The target is peptide deformylase from Alphaproteobacteria.

Target sequence: MAILKIAKMGHPVLRHRAAEVPDPTDPEIARLVRDMEETMADAGGVGLAAPQVHVPLRIVIFYVPAARNEDSRPVPLTCLINPVIEPLADDTADGWEGCLSVPGMTGLVPRWTRIRYRGVTPSGGEIDREASGFHARVVQHECDHLDGMLYPRRMRDLTTFGFVDEMKHGTATPVGEGDDDAPVPPADPVPE

Starting binder sequence: KGPFELMIEEAKKIAKRAVKNGASKEELLDIAKEFFKNLGMEIDDELYEEFEKFIDEELKKKNQ

Modelled complex:
Amino acid sequence: MAILKIAKMGHPVLRHRAAEVPDPTDPEIARLVRDMEETMADAGGVGLAAPQVHVPLRIVIFYVPAARNEDSRPVPLTCLINPVIEPLADDTADGWEGCLSVPGMTGLVPRWTRIRYRGVTPSGGEIDREASGFHARVVQHECDHLDGMLYPRRMRDLTTFGFVDEMKHGTATPVGEGDDDAPVPPADPVPE
Amino acid sequence: KGPFELMIEEAKKIAKRAVKNGASKEELLDIAKEFFKNLGMEIDDELYEEFEKFIDEELKKKNQ
Repeated sequence: MAILKIAKMGHPVLRHRAAEVPDPTDPEIARLVRDMEETMADAGGVGLAAPQVHVPLRIVIFYVPAARNEDSRPVPLTCLINPVIEPLADDTADGWEGCLSVPGMTGLVPRWTRIRYRGVTPSGGEIDREASGFHARVVQHECDHLDGMLYPRRMRDLTTFGFVDEMKHGTATPVGEGDDDAPVPPADPVPE
Repeated sequence: KGPFELMIEEAKKIAKRAVKNGASKEELLDIAKEFFKNLGMEIDDELYEEFEKFIDEELKKKNQ
């Protein structure tokens, strides 16, 4: 068992599309998944993708505590290999996200409110699930890593992006939300 | 309200749901800890005491 090093924002492994896993049942995949589970638990996360541990393969793990689900039913620790996601509704909802590869920071991120996801497990079984709310958010967040996408790139309002420890110094009146004199955030991103 | 206060309100909302579902006080405090840990912050003693007070009040309401 090993605690793996976590790649941080800026590392090239986090920017590229991860490769398909040719044989999900390869014992080396199962070993990697076990190490990822130990790494996620040690770091206190609810999800982790293989690129975050410097392995550019299409593998994610996650779980959802019962308290985070509207129906109060937990999503057990799950491994998805070669996952596919599709939206089941057009609407999105904003939610606070944090990421082990963007340590100490948070931001409000729009995600589809309902999705269907499919994938293969290390045992060779198939997963086909519908998800909503926080469950759907976690799966979308983790699968974005497989396409080289970190959550700040999905944010619409970067004024909500910051270090959590610094945000606690804001008290009753955040910039731009409760102050008529606050500057308006830029509408368009700068092209590069 | 500031972004941090909104995060606290969200954590309290999650805890209230768990009270209705029979969670213990220890489980409720763990919910608050995990919420902020998922965002990258360990809660300090002051915030811990705030959640403890909130949870004690919610558990009293449930028993009424």

All structures and binding effects described here are computed predictions, and none has been measured.

## L39E

The binder's L39, in helix 2, rests against the target's W96 and E97. Is L39E predicted to compromise binding?

Yes, and the mutation is dropped. The model cannot place this variant reliably. A negative charge probably suits neither the tryptophan ring nor the acidic E97.

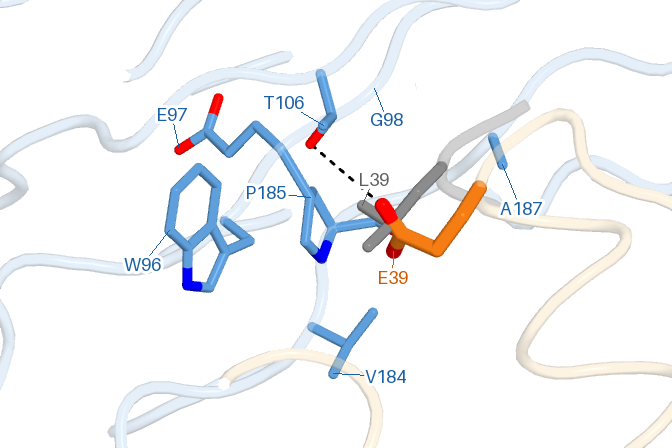
L39E near the target's W96 and E97, with the old side chain in gray, the new one in orange and target residues in blue. The close-ups each come from a single predicted structure, whose polar contacts are dashed; the text goes by what most predictions agree on, which may be fewer bonds.

## F4D

The binder's F4, in helix 1, lies against the target's M167 and K168. Is F4D likely to harm binding?

Yes, predicted binding is weaker, so F4 stays. No dependable pose emerges. Aspartate could in principle pair with lysine, but covering the nonpolar parts of these side chains seems to matter more.

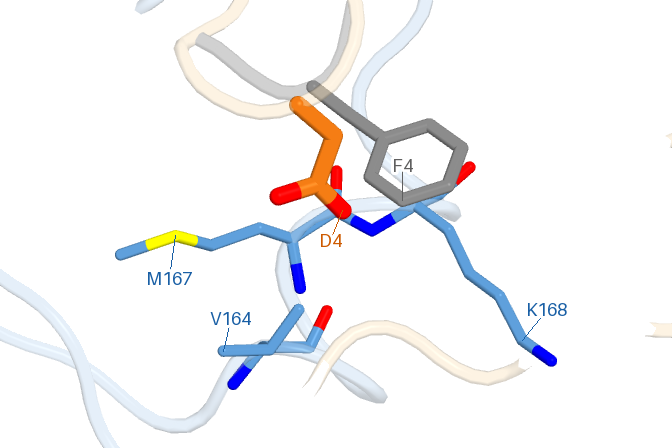
F4D laid onto the earlier design's pose, with the target's V164, M167 and K168.

## L39F

With L39F, an aromatic ring replaces the leucine touching the target's W96 and E97. Is modelled binding tightened or loosened?

Loosened, by the look of it, and L39 remains. The placement is again uncertain. Since glutamate and phenylalanine both lose to leucine, the site may require a particular shape as well as nonpolar character.

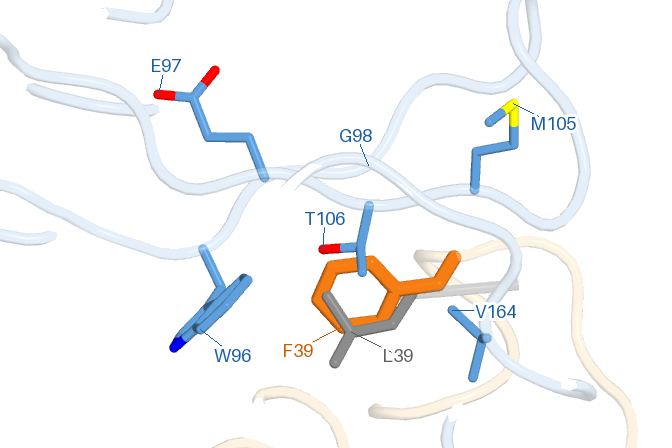
L39F with the target's W96, E97 and T106.

## F35L

The binder's F35, in helix 2, sits against the target's R68. Is the effect of F35L on predicted affinity positive, negative or null?

Negative, so F35 is retained. The variant has no convincing pose. An aromatic face can interact favorably with arginine, and the smaller leucine may lose that attraction or support the binder's core less well.

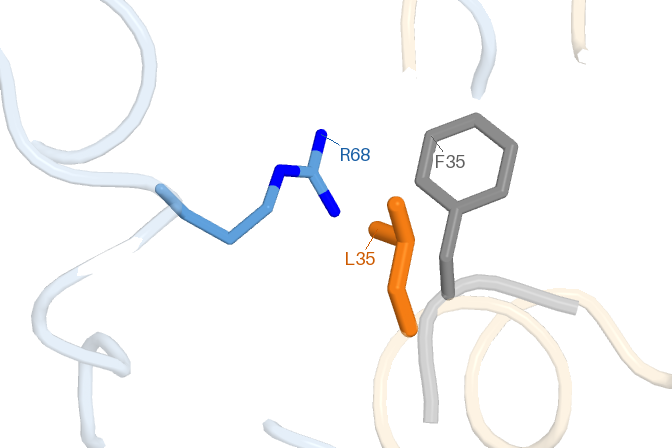
F35L beside the target's R68.

## R17M

The binder's R17, in helix 1, hydrogen-bonds to the backbone of the target's A67 and touches its E70. How does R17M fare in the predictions against the best design so far?

It fares worse and is set aside. Its position on the target is unresolved. Methionine keeps much of arginine's length but lacks the charge and hydrogen-bond donors that probably hold this loop.

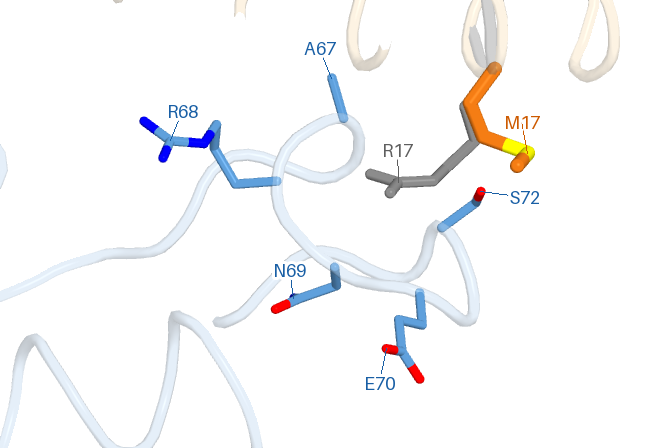
R17M laid onto the earlier design's pose, with the target's A67, N69 and E70.

## K37R

The binder's K37, in helix 2, contacts the target's G44. Does K37R help or harm predicted binding?

It helps, and this variant becomes the best design so far. The arginine only grazes the target's D42 and G44. Its broad, positive tip may suit an aspartate and exposed backbone, though such light contact explains little.

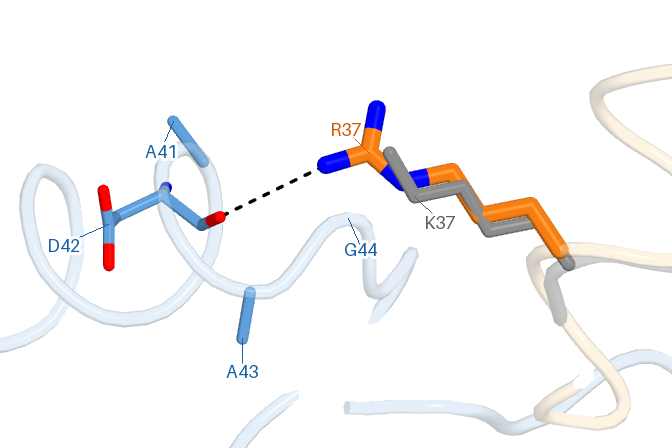
K37R with the target's D42 and G44.

## A15L

The binder's A15, in helix 1, has no lasting contact with the target. Does A15L compromise modelled binding?

It doesn't; it strengthens it, and A15L is kept along with K37R. The leucine also stays clear of the target, but the binder's R17 gains a hydrogen bond to the backbone of the target's N69. The benefit may be indirect, perhaps through firmer packing within the binder.

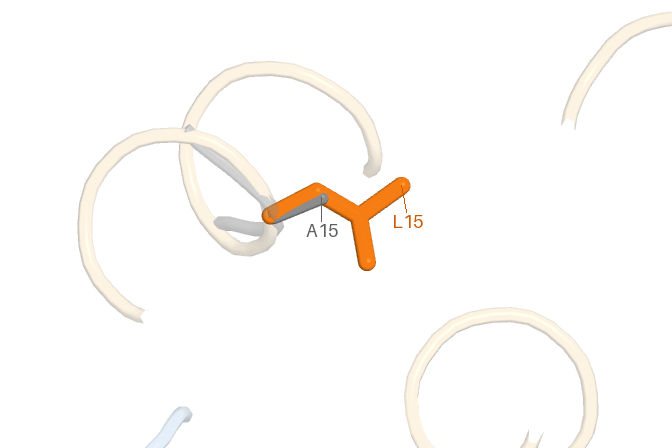
A15L, with no target residue close enough to be drawn.

## A18E

The binder's A18, also in helix 1, makes no consistent target contact. Is A18E expected to be harmful to binding?

Yes, very harmful in the model, so A18 stays. The glutamate reaches the target's A67 and hydrogen-bonds to its S72, but the binder shifts. The binder's N38 loses its hydrogen bond to the target's G44, and its M41 leaves the target's D165. The new contacts seem to come at the expense of the wider fit.

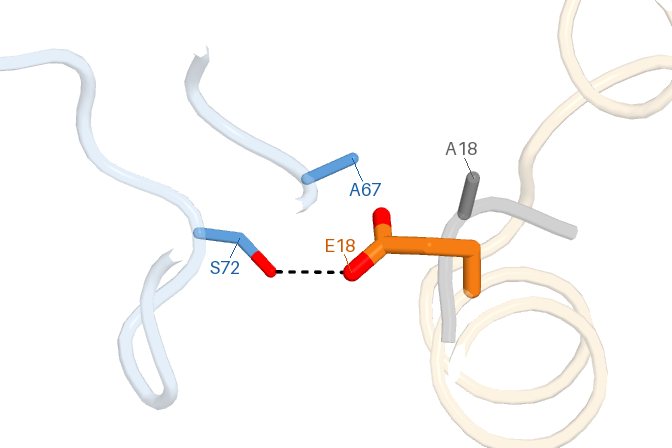
A18E with the target's A67 and S72.

## I14W

The binder's I14, in helix 1, nestles against the target's A67 and R68. With I14W, is predicted binding tightened or loosened?

Loosened considerably, and the mutation is discarded. The model finds no trustworthy arrangement. Tryptophan is probably too bulky for the space that isoleucine occupies.

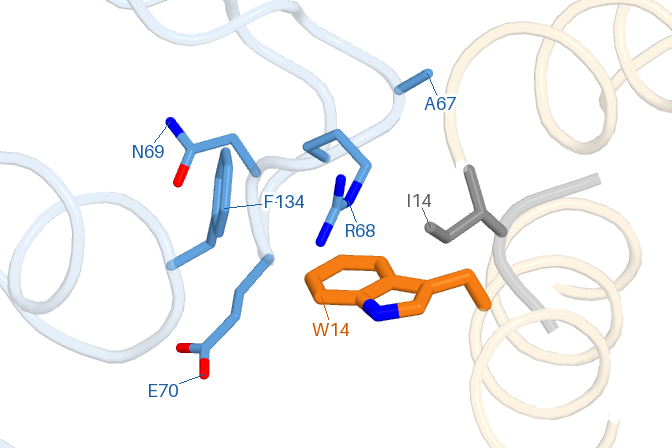
I14W with the target's A67, R68 and F134.

## L6M

In the best design so far, the binder's L6 in helix 1 touches the target's W96. Is the effect of L6M on computed affinity positive, negative or null?

Positive, so L6M joins K37R and A15L. Methionine contacts the same tryptophan. Its flexible, sulfur-containing chain may settle better against the ring, although no new partner accounts for the gain.

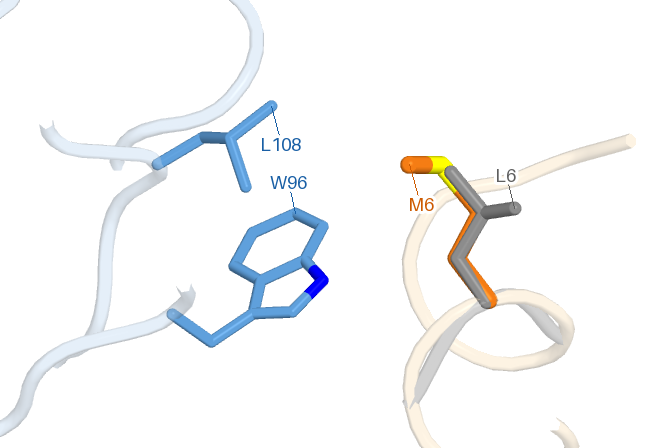
L6M with the target's W96 and L108.

## A18E with M6 present

The binder now carries M6, and its A18 still has no regular target contact. How does A18E fare in the model against this best design so far?

It fares much worse and is again dropped. Glutamate once more meets the target's A67 and bonds to its S72, while the binder's N38 and M41 lose their contacts with the target's G44 and D165, respectively. The repetition suggests that this position needs to stay small or uncharged.

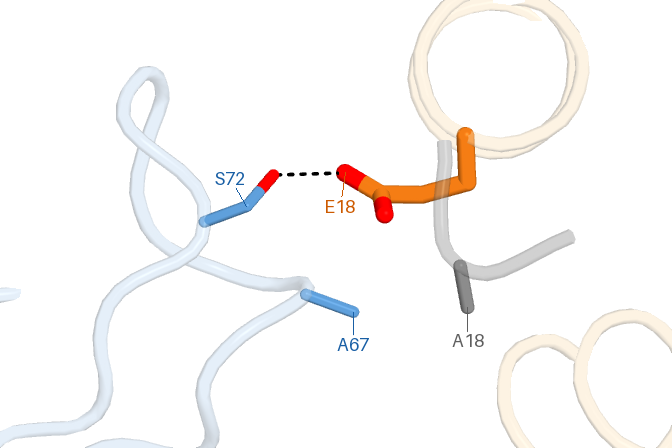
A18E in the M6-containing binder, with the target's A67 and S72.

## M7F

The binder's M7, in helix 1, leans on the target's W96. Does M7F help or harm predicted binding?

It harms it greatly, so M7 remains. Phenylalanine touches the target's W96, T106 and M167, and the binder moves, bringing its P3 against M167 too. Meanwhile, the binder's L39 parts from the target's E97, and its M41 from the target's D165. The rigid ring appears to force a poorer overall fit.

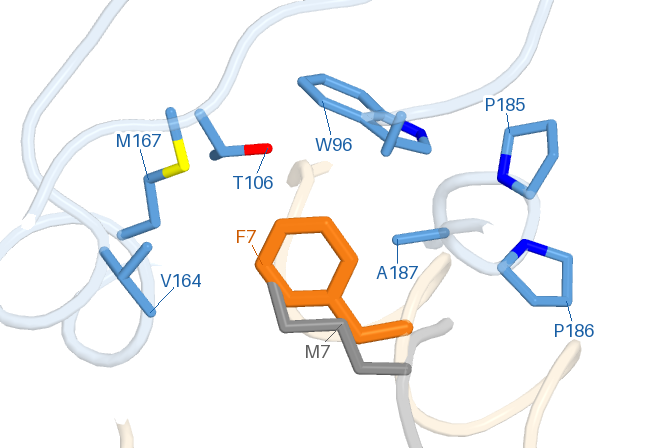
M7F with the target's W96, T106 and M167.

## E10D

In the best design so far, the binder's E10 in helix 1 forms a salt bridge with the target's R68. Is E10D predicted to compromise binding?

Yes, and E10 is retained. Aspartate loses the salt bridge and merely brushes the target's W96. It has the same charge but is one carbon shorter, which probably leaves the arginine out of reach.

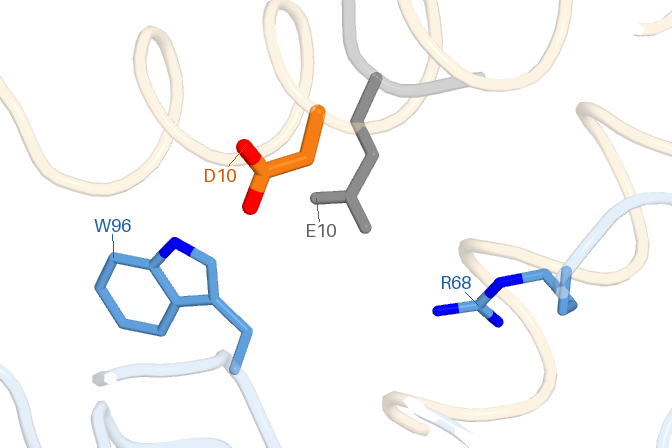
E10D with the target's R68 and W96.

## M7L

M7L puts a branched side chain in place of the binder's methionine against the target's W96. Is it likely to harm binding?

Yes, predicted binding weakens, and M7 stays. Leucine contacts the target's W96 and M167, but the binder repositions. Its P3 and L39 both leave W96, and L39 also loses the target's E97. With phenylalanine and leucine both displacing the binder, methionine's slender, flexible chain seems to be what fits.

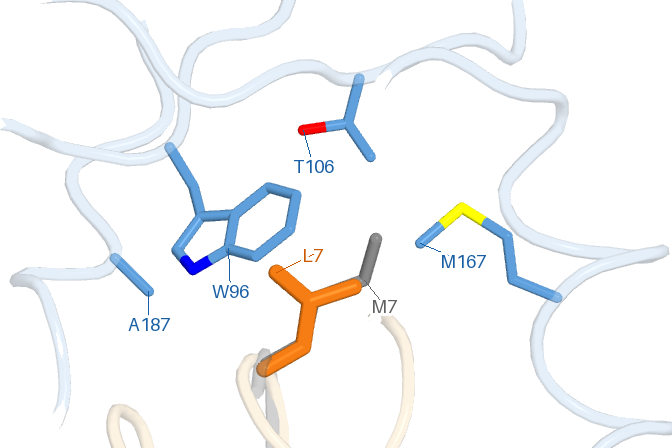
M7L with the old binder laid onto the new pose, showing the target's W96, T106 and M167.

## N21D

The binder's N21, in helix 1, hydrogen-bonds to the target's S72. With N21D, is modelled binding tightened or loosened?

Loosened, so N21 is kept. Aspartate still bonds to S72, so the contacts do not explain the decline. One possibility is that a negative charge is unwelcome near a target loop that already carries E70.

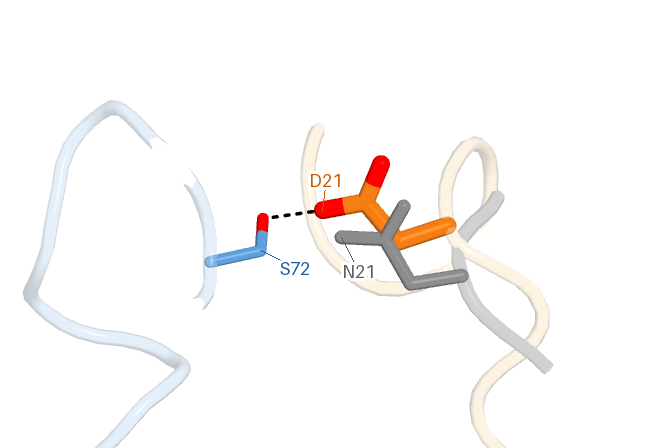
N21D beside the target's S72.

## R17D

The binder's R17 now hydrogen-bonds to the backbone of the target's A67 and N69 and touches its E70. Is the effect of R17D on predicted affinity positive, negative or null?

Strongly negative, and R17 remains. Aspartate holds no stable contact with the target. Like methionine, it cannot donate side-chain hydrogen bonds, and it is also short and may be repelled by E70.

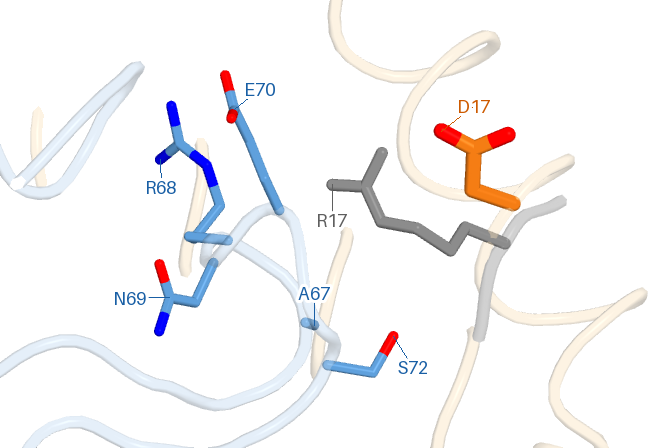
R17D with the target's A67, N69 and E70.

## K1M/N38I

The binder's K1, at its N-terminus, has no persistent target contact, while its N38 in helix 2 hydrogen-bonds to the backbone of the target's G44. How does K1M/N38I fare in the predictions against the best design so far?

It fares better, and both mutations are carried forward. M1 stays off the target, whereas I38 gives up the hydrogen bond and meets the target's V46 and F134. The binder's R37 now bonds to the G44 backbone, and its E34 reaches the target's P65. Covering a nonpolar patch while arginine takes over the hydrogen bond is a plausible explanation, but neither mutation is tested alone, so the credit cannot be divided.

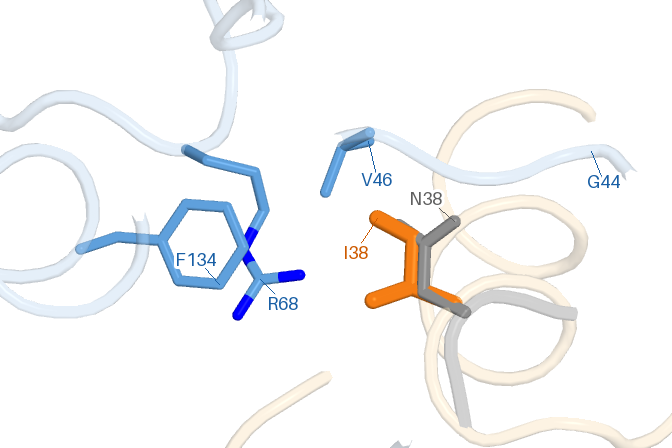
N38I with the target's G44, V46 and F134.

## P3M

The binder's P3, at the start of helix 1, rests on the target's W96. Does P3M help or harm computed binding?

It harms it badly, so P3 stays. Methionine keeps the W96 contact and extends to the target's T160 and M167, so the contacts alone do not explain the loss. Proline's compact, rigid ring may help set the beginning of the helix.

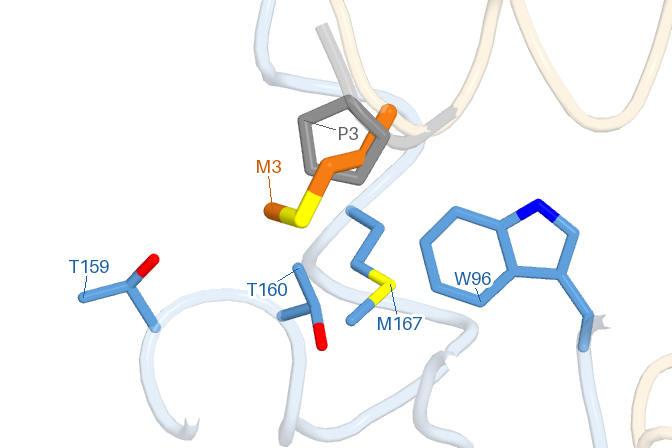
P3M with the target's W96, T160 and M167.

## What the target favors

The best design overall carries K1M/L6M/A15L/K37R/N38I. It is predicted to bind far better than the starting design, with a confidently modelled interface.

Final binder sequence: MGPFEMMIEEAKKILKRAVKNGASKEELLDIAKEFFRILGMEIDDELYEEFEKFIDEELKKKNQ

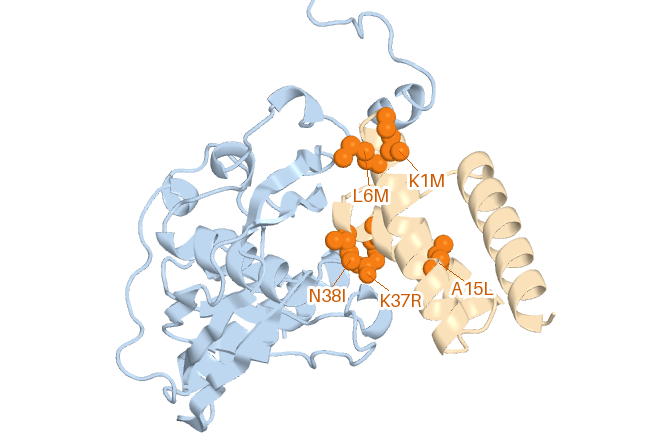
The final complex, with the target in pale blue, the binder in pale orange and side chains that differ from the start as orange spheres.

The predictions favor closely fitted nonpolar side chains around the target's W96: proline at binder position 3, methionine at 6 and 7, and leucine at 39. Nearby, they favor the binder's aromatic F4 against the target's M167 and K168. The binder's M41 on the target's V164 and D165, and its D44 paired with the target's K168, also contribute contacts but are untested.

Around the target's A67 and R68, the model prefers isoleucine at binder position 14, an aromatic ring at 35 and the reach of glutamate at 10. The adjoining target loop favors arginine at 17, which donates a hydrogen bond to the backbone, and neutral asparagine at 21. The target's G44, V46 and F134 suit the binder's R37 and I38, though I38 is supported only together with M1. Away from the target, leucine is preferred to alanine at 15.

The predictions argue against acidic side chains at binder positions 4, 17, 18, 21 and 39, against extra bulk at 3, 7, 14 and 39, and against shorter side chains at 10 and 35. They also give no reason to pursue a new local contact when it costs established ones elsewhere.